Q: What surface does the binder cover on its target, a DUF3263 domain-containing protein from Actinomycetota?

Target sequence: MVSVDDPATEASDLADREQRILAFERQWWKLEGSKEQAIRNEFGFSPTRYYQLLNGLVDRPEALAYDPMTVKRLRRLRANRRRQRTARQLGIQL

Starting nanobody: QVQLQESGGGLVEAGGSLRLSCLGSGLISSFYEVGWFRQAPGKEREFVASIYWSSGDTNYADSVKGRFTISRDNAKNTVYLQMSSLKPEDTAVYYCAGVTYDDRKVWGQGTQVTVSS

A: It starts on the target's W28, W29, K30 and following loop, plus K35, M69, R73 and R76, an aromatic and largely basic surface. All structures and binding outcomes here are computed, not measured. Numbering is sequential along each chain, without an antibody scheme.

Q: What do the nanobody mutations G35K, Y52L and Y101W do? G35 grazes target W29, Y52 rests on target M69, and Y101 on target R73 and R76.

A: This variant is a far poorer predicted binder than the start. It has no reliable pose, so the cause is unclear.

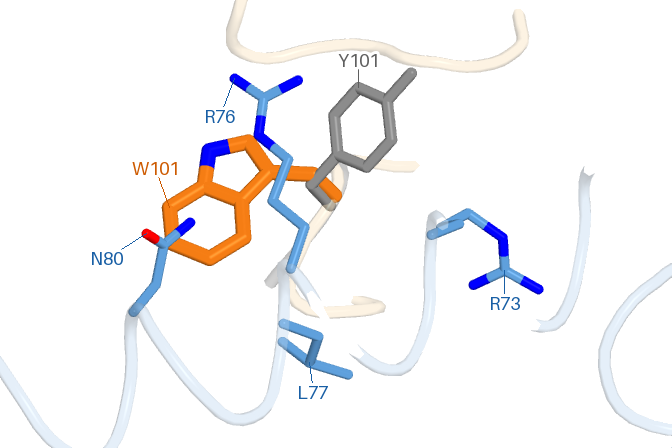
Y101W, overlaid on the earlier pose near target R73, R76, L77 and N80, with the old side chain gray, the new orange and target residues blue. Dashes in these pictures mark polar contacts in a single prediction; the text goes by what most predictions agree on, which may be fewer bonds.

Q: And G35V with G98K, where both glycines brush target W29?

A: Again, a far poorer predicted binder, with no dependable pose. There may be little room for side chains beside that tryptophan.

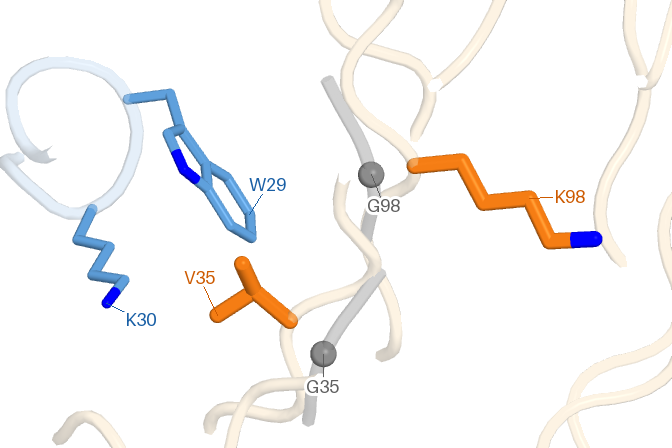
G35V and G98K, overlaid on the earlier pose near target W29 and K30.

Q: What about G35F, S54Y and K105R? Binder G35 skims target W29 and S54 skims M69. K105 lies against target W28 and W29, hydrogen-bonding to the L31 and G33 backbone.

A: Predicted binding is far poorer, and the placement uncertain. All three add bulk, so crowding is plausible.

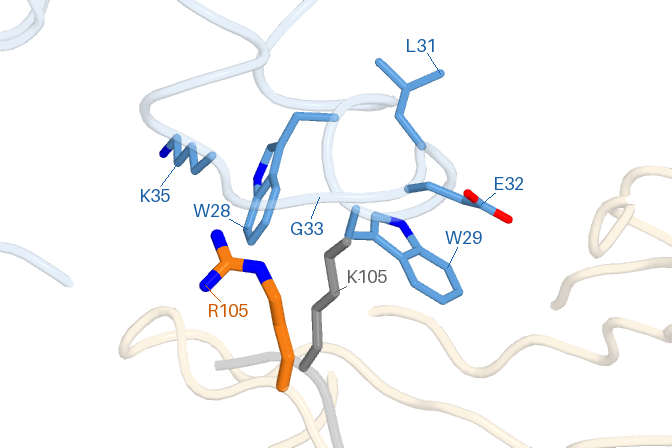
K105R, overlaid on the earlier pose near target W28, W29 and the L31–G33 loop.

Q: And S50W with V99Y? S50 lightly touches target W29 and K30, while V99 sits against W29.

A: They make a far poorer predicted binder with no trustworthy pose. Large rings may crowd out the target's tryptophan.

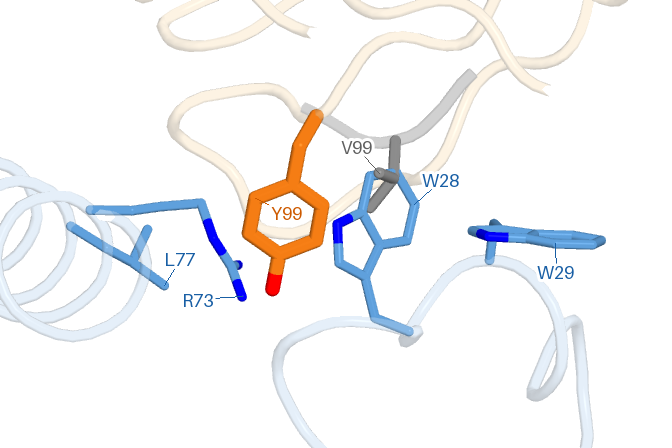
V99Y near target W28, W29, R73 and L77.

Q: How do Y32S and D103L fare? Y32 leans on target R73. D103 touches target W28 and salt-bridges K35 and R73, though near the like-charged E25.

A: The result is a poorer predicted binder, without a settled pose. Leucine cannot form those salt bridges, but losing the tyrosine ring could also matter.

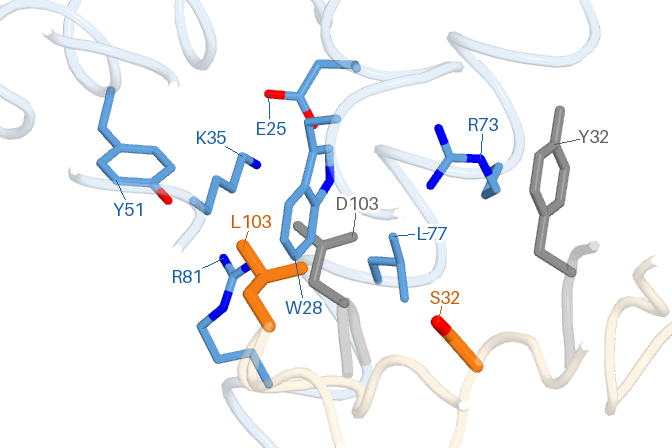
D103L and Y32S near target W28, K35 and R73.

Q: What of E33Q and D57E? E33 packs and hydrogen-bonds with target W29 and salt-bridges target K30. D57 has no lasting contact.

A: This is a far better predicted binder and becomes the best design so far. Q33 keeps the W29 contacts and trades the salt bridge for a hydrogen bond to the target's R26 backbone. E57 makes no stable contact. The new bond may help, but neither mutation is isolated.

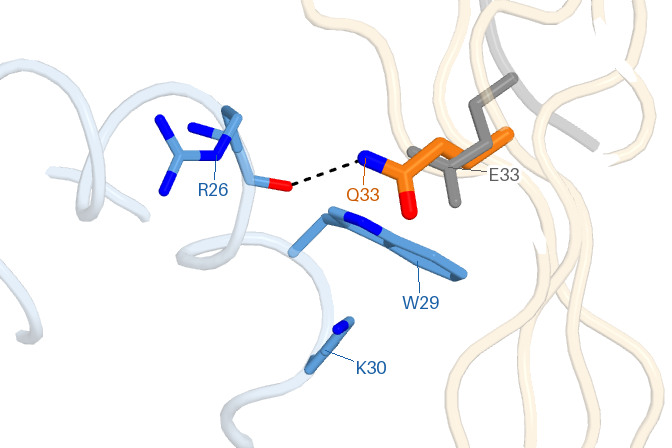
E33Q beside target R26, W29 and K30.

Q: Building on that, what about S30R and T100D, where neither old residue keeps a target contact?

A: The pair gives a better predicted binder and is carried forward. R30 just reaches target Q93, while D100 has no steady partner. The pose shifts: binder Y32 moves from target R73 to L77, Y52 meets R73, Y101 leaves it, and F47 meets W29. Q33 loses its R26 bond. The gain may reflect this reseating.

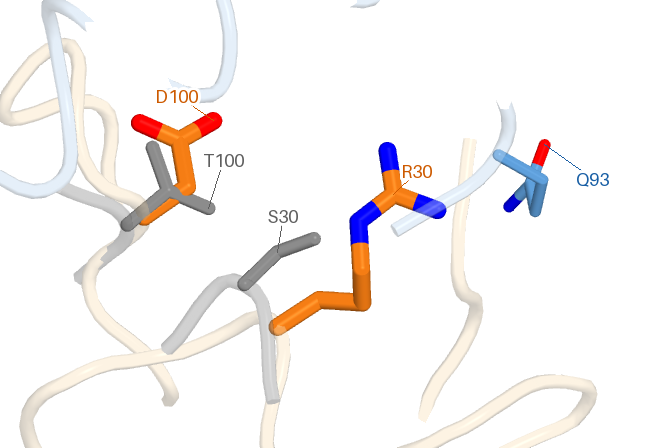
S30R and T100D with target Q93, the old binder overlaid on the new pose.

Q: And G35P with K105Y? G35 grazes target W29. K105 lies along both target tryptophans and hydrogen-bonds to the backbone of W29 and L31–G33.

A: Against the best design so far, it is a far poorer predicted binder, with no credible pose. Tyrosine lacks lysine's ammonium group for binding several carbonyls, and proline may distort the nanobody's strand.

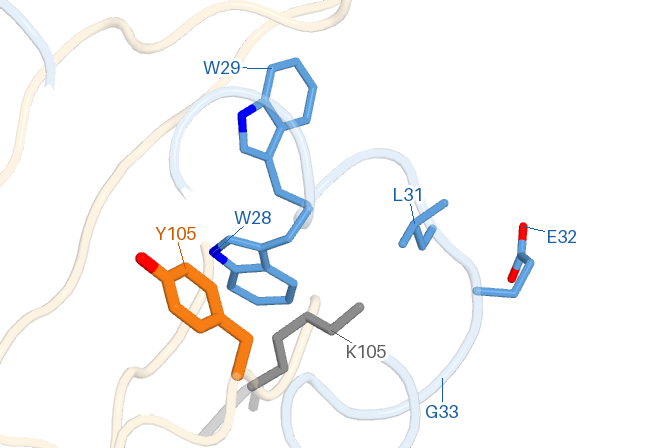
K105Y beside target W28, W29 and the L31–G33 loop.

Q: What about G35R and K105R, replacing the same W29-grazing glycine and loop-binding lysine?

A: A far poorer predicted binder results. R35 contacts target W29 and bonds to its backbone, but binder F37 and V99 lose that residue. R105 bonds to the target's L31 and E32 backbone yet leaves both tryptophans. The arginines seem to disrupt the existing fit.

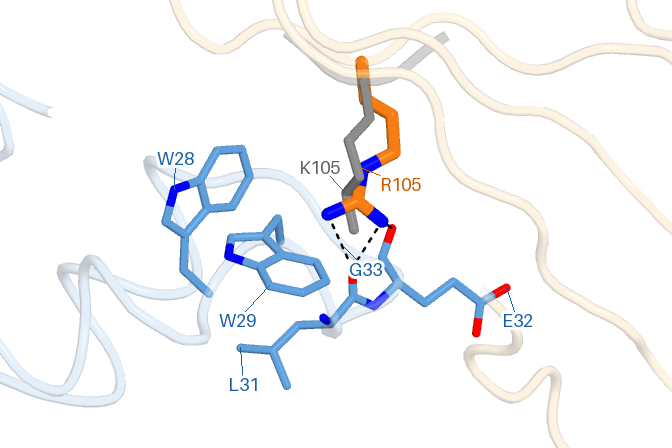
K105R beside target W28, W29 and the L31–G33 loop.

Q: How about Q33E, A97M and Y101L? Q33 packs and hydrogen-bonds with target W29, which A97 only brushes. Y101 covers target L77, N80, R81 and Q84, its backbone bonding to R81.

A: Together they make a better predicted binder, now the best design so far. M97 and E33 pack against W29, while binder F37, F47 and S50 lose that packing. L101 keeps the tyrosine's contacts except L77, and binder E57 gains a salt bridge with target R73. Flexible methionine may fit the tryptophan well, though the credit cannot be divided.

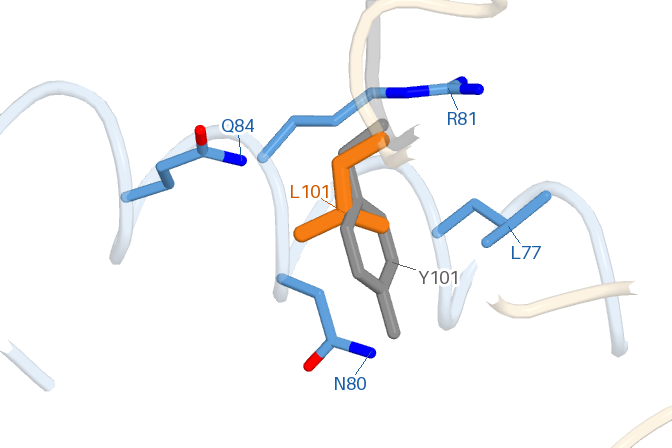
Y101L near target L77, N80, R81 and Q84.

Q: And S50Q with Y52S? S50 skims target W29, and Y52 rests on target R73.

A: That variant is a poorer predicted binder. Q50 presses on W29, but S52 loses touch with the target and the E57–R73 salt bridge disappears. Serine may be too small here, or glutamine too large beside W29.

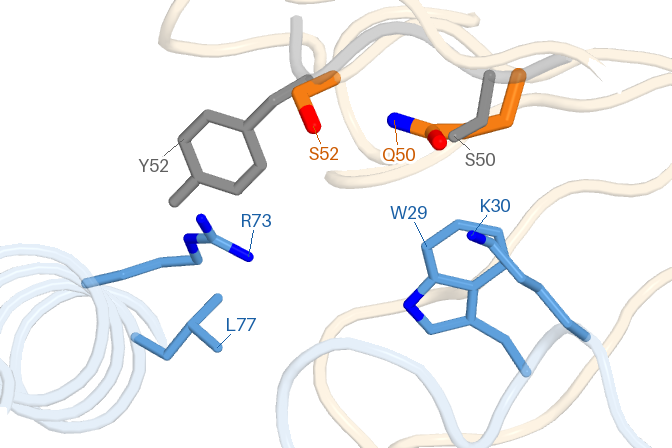
Y52S and S50Q near target W29, K30, R73 and L77.

Q: What do E33V and Y52T do, given that E33 lies on target W29 and Y52 on R73?

A: Predicted binding is about the same, so neither is kept. V33 still meets W29, and T52 grazes W29 and R73. The E57 salt bridge and L101's contact with target Q84 go, perhaps offset by new hydrogen bonds from binder S50 to target W29 and binder D103 to target Y51.

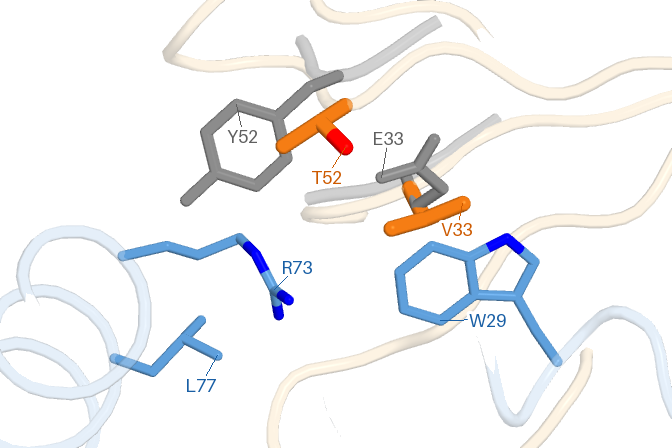
Y52T and E33V near target W29, R73 and L77.

Q: And Y52Q with D103Y? Y52 touches target R73. D103 sits against target W28 and K35, salt-bridging K35 and R81.

A: This one is a far poorer predicted binder. Q52 still touches R73, and Y103 contacts target W28, K35 and Y51, but the salt bridges from positions 103 and 57 vanish. Packing apparently cannot replace the charge pairing at 103.

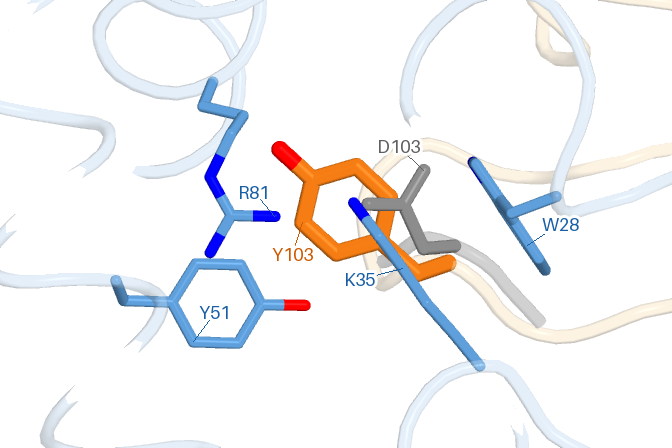
D103Y among target W28, K35, Y51 and R81.

Q: What about R30S and E57S? R30 brushes target Q93, while E57 touches target M69 and salt-bridges R73.

A: It is an equally good predicted binder, more or less, and the best design so far stays. Neither serine holds a contact, suggesting that these interactions contribute little.

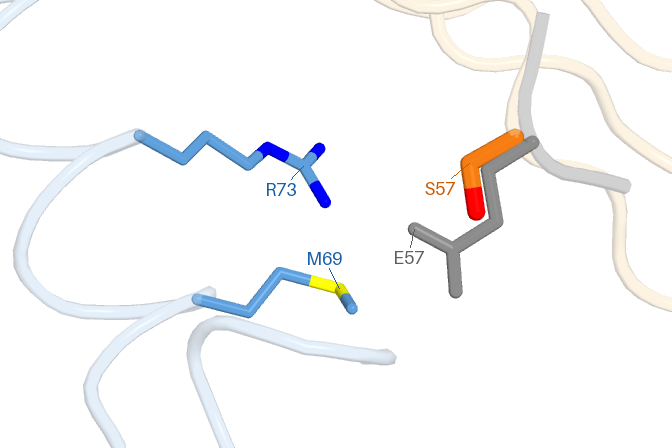
E57S near target M69 and R73.

Q: How do Y52I, D102N and D103E fare? Y52 lies on target R73 and D102 salt-bridges target R88. D103 touches target W28 and pairs with K35 and R81.

A: They yield a far poorer predicted binder. The pose shifts, I52 meets target R76, and N102 only grazes R81. E103 keeps both salt bridges but leaves W28 and nears the acidic target E25. Binder V99 loses both tryptophans. The lost R88 pairing and glutamate's extra length could each contribute.

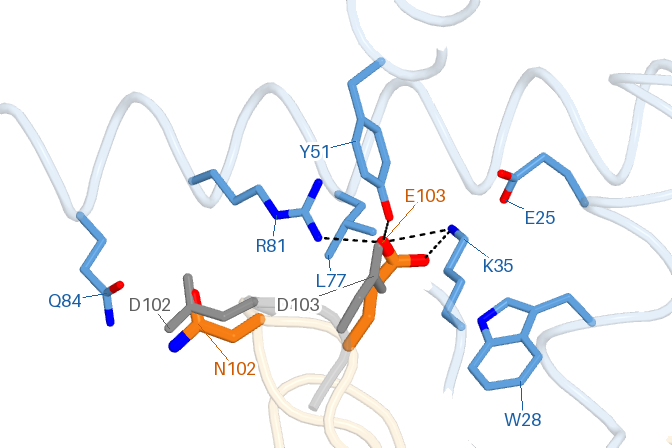
D103E and D102N near target E25, W28, K35 and R81.

Q: And R30K, Y32L and S55M? R30 grazes target Q93, Y32 rests on L77, and S55 skims R73.

A: The variant is a far poorer predicted binder. Binder K30 brushes target L94, L32 keeps L77, and M55 brushes R76. The E57 salt bridge goes, and binder D103 nears target E25. These modest changes do not explain so large a drop.

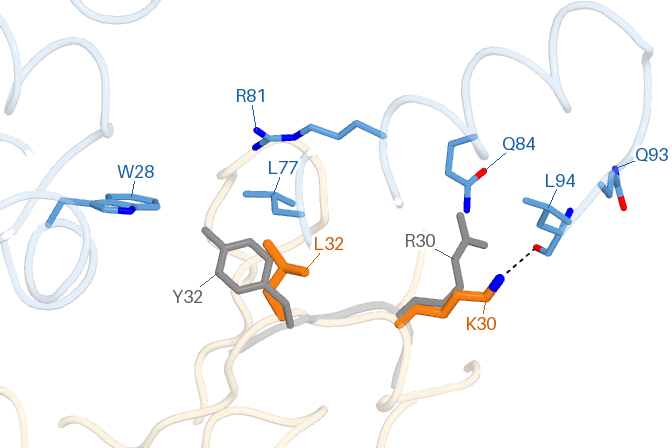
Y32L and R30K near target L77, Q93 and L94.

Q: Which design is best overall?

A: The one carrying S30R, D57E, A97M, T100D and Y101L, with position 33 back to glutamate. It is a far better predicted binder than the start, with a confidently modelled interface.

Its sequence: QVQLQESGGGLVEAGGSLRLSCLGSGLISRFYEVGWFRQAPGKEREFVASIYWSSGETNYADSVKGRFTISRDNAKNTVYLQMSSLKPEDTAVYYCMGVDLDDRKVWGQGTQVTVSS

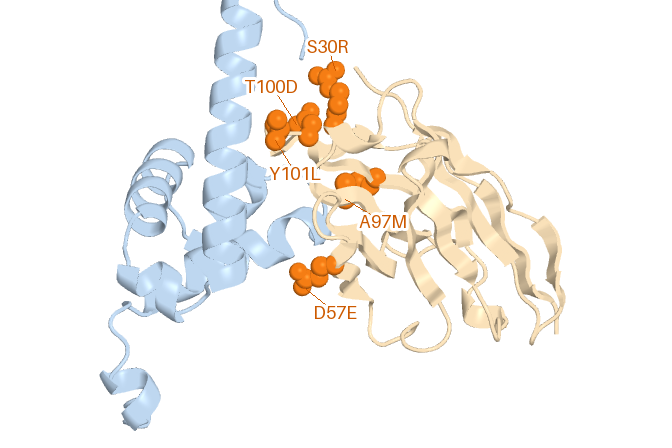
The final complex, with the target pale blue, the binder pale orange and side chains that differ from the start as orange spheres.

Q: What does this target want from a binder?

A: The predictions favor close packing on target W28 and W29 by moderately sized side chains, here binder M97, V99 and K105, with the lysine also bonding to the target's loop backbone. They favor aspartates at binder 102 and 103, facing target R88, K35 and R81. Binder Y32 covers target L77, and L101 lies along N80, R81 and Q84. At the target's acidic spots, binder R45 pairs with E32 and R104 with E36, though neither is varied.

Binder positions 30, 33 and 57 look tolerant, and 52 accepts threonine alongside V33. The predictions argue against replacing binder G35, Y32, D103 or K105, and against large rings at 50 and 99. Each of those changes comes with other mutations, so its individual cost remains an inference.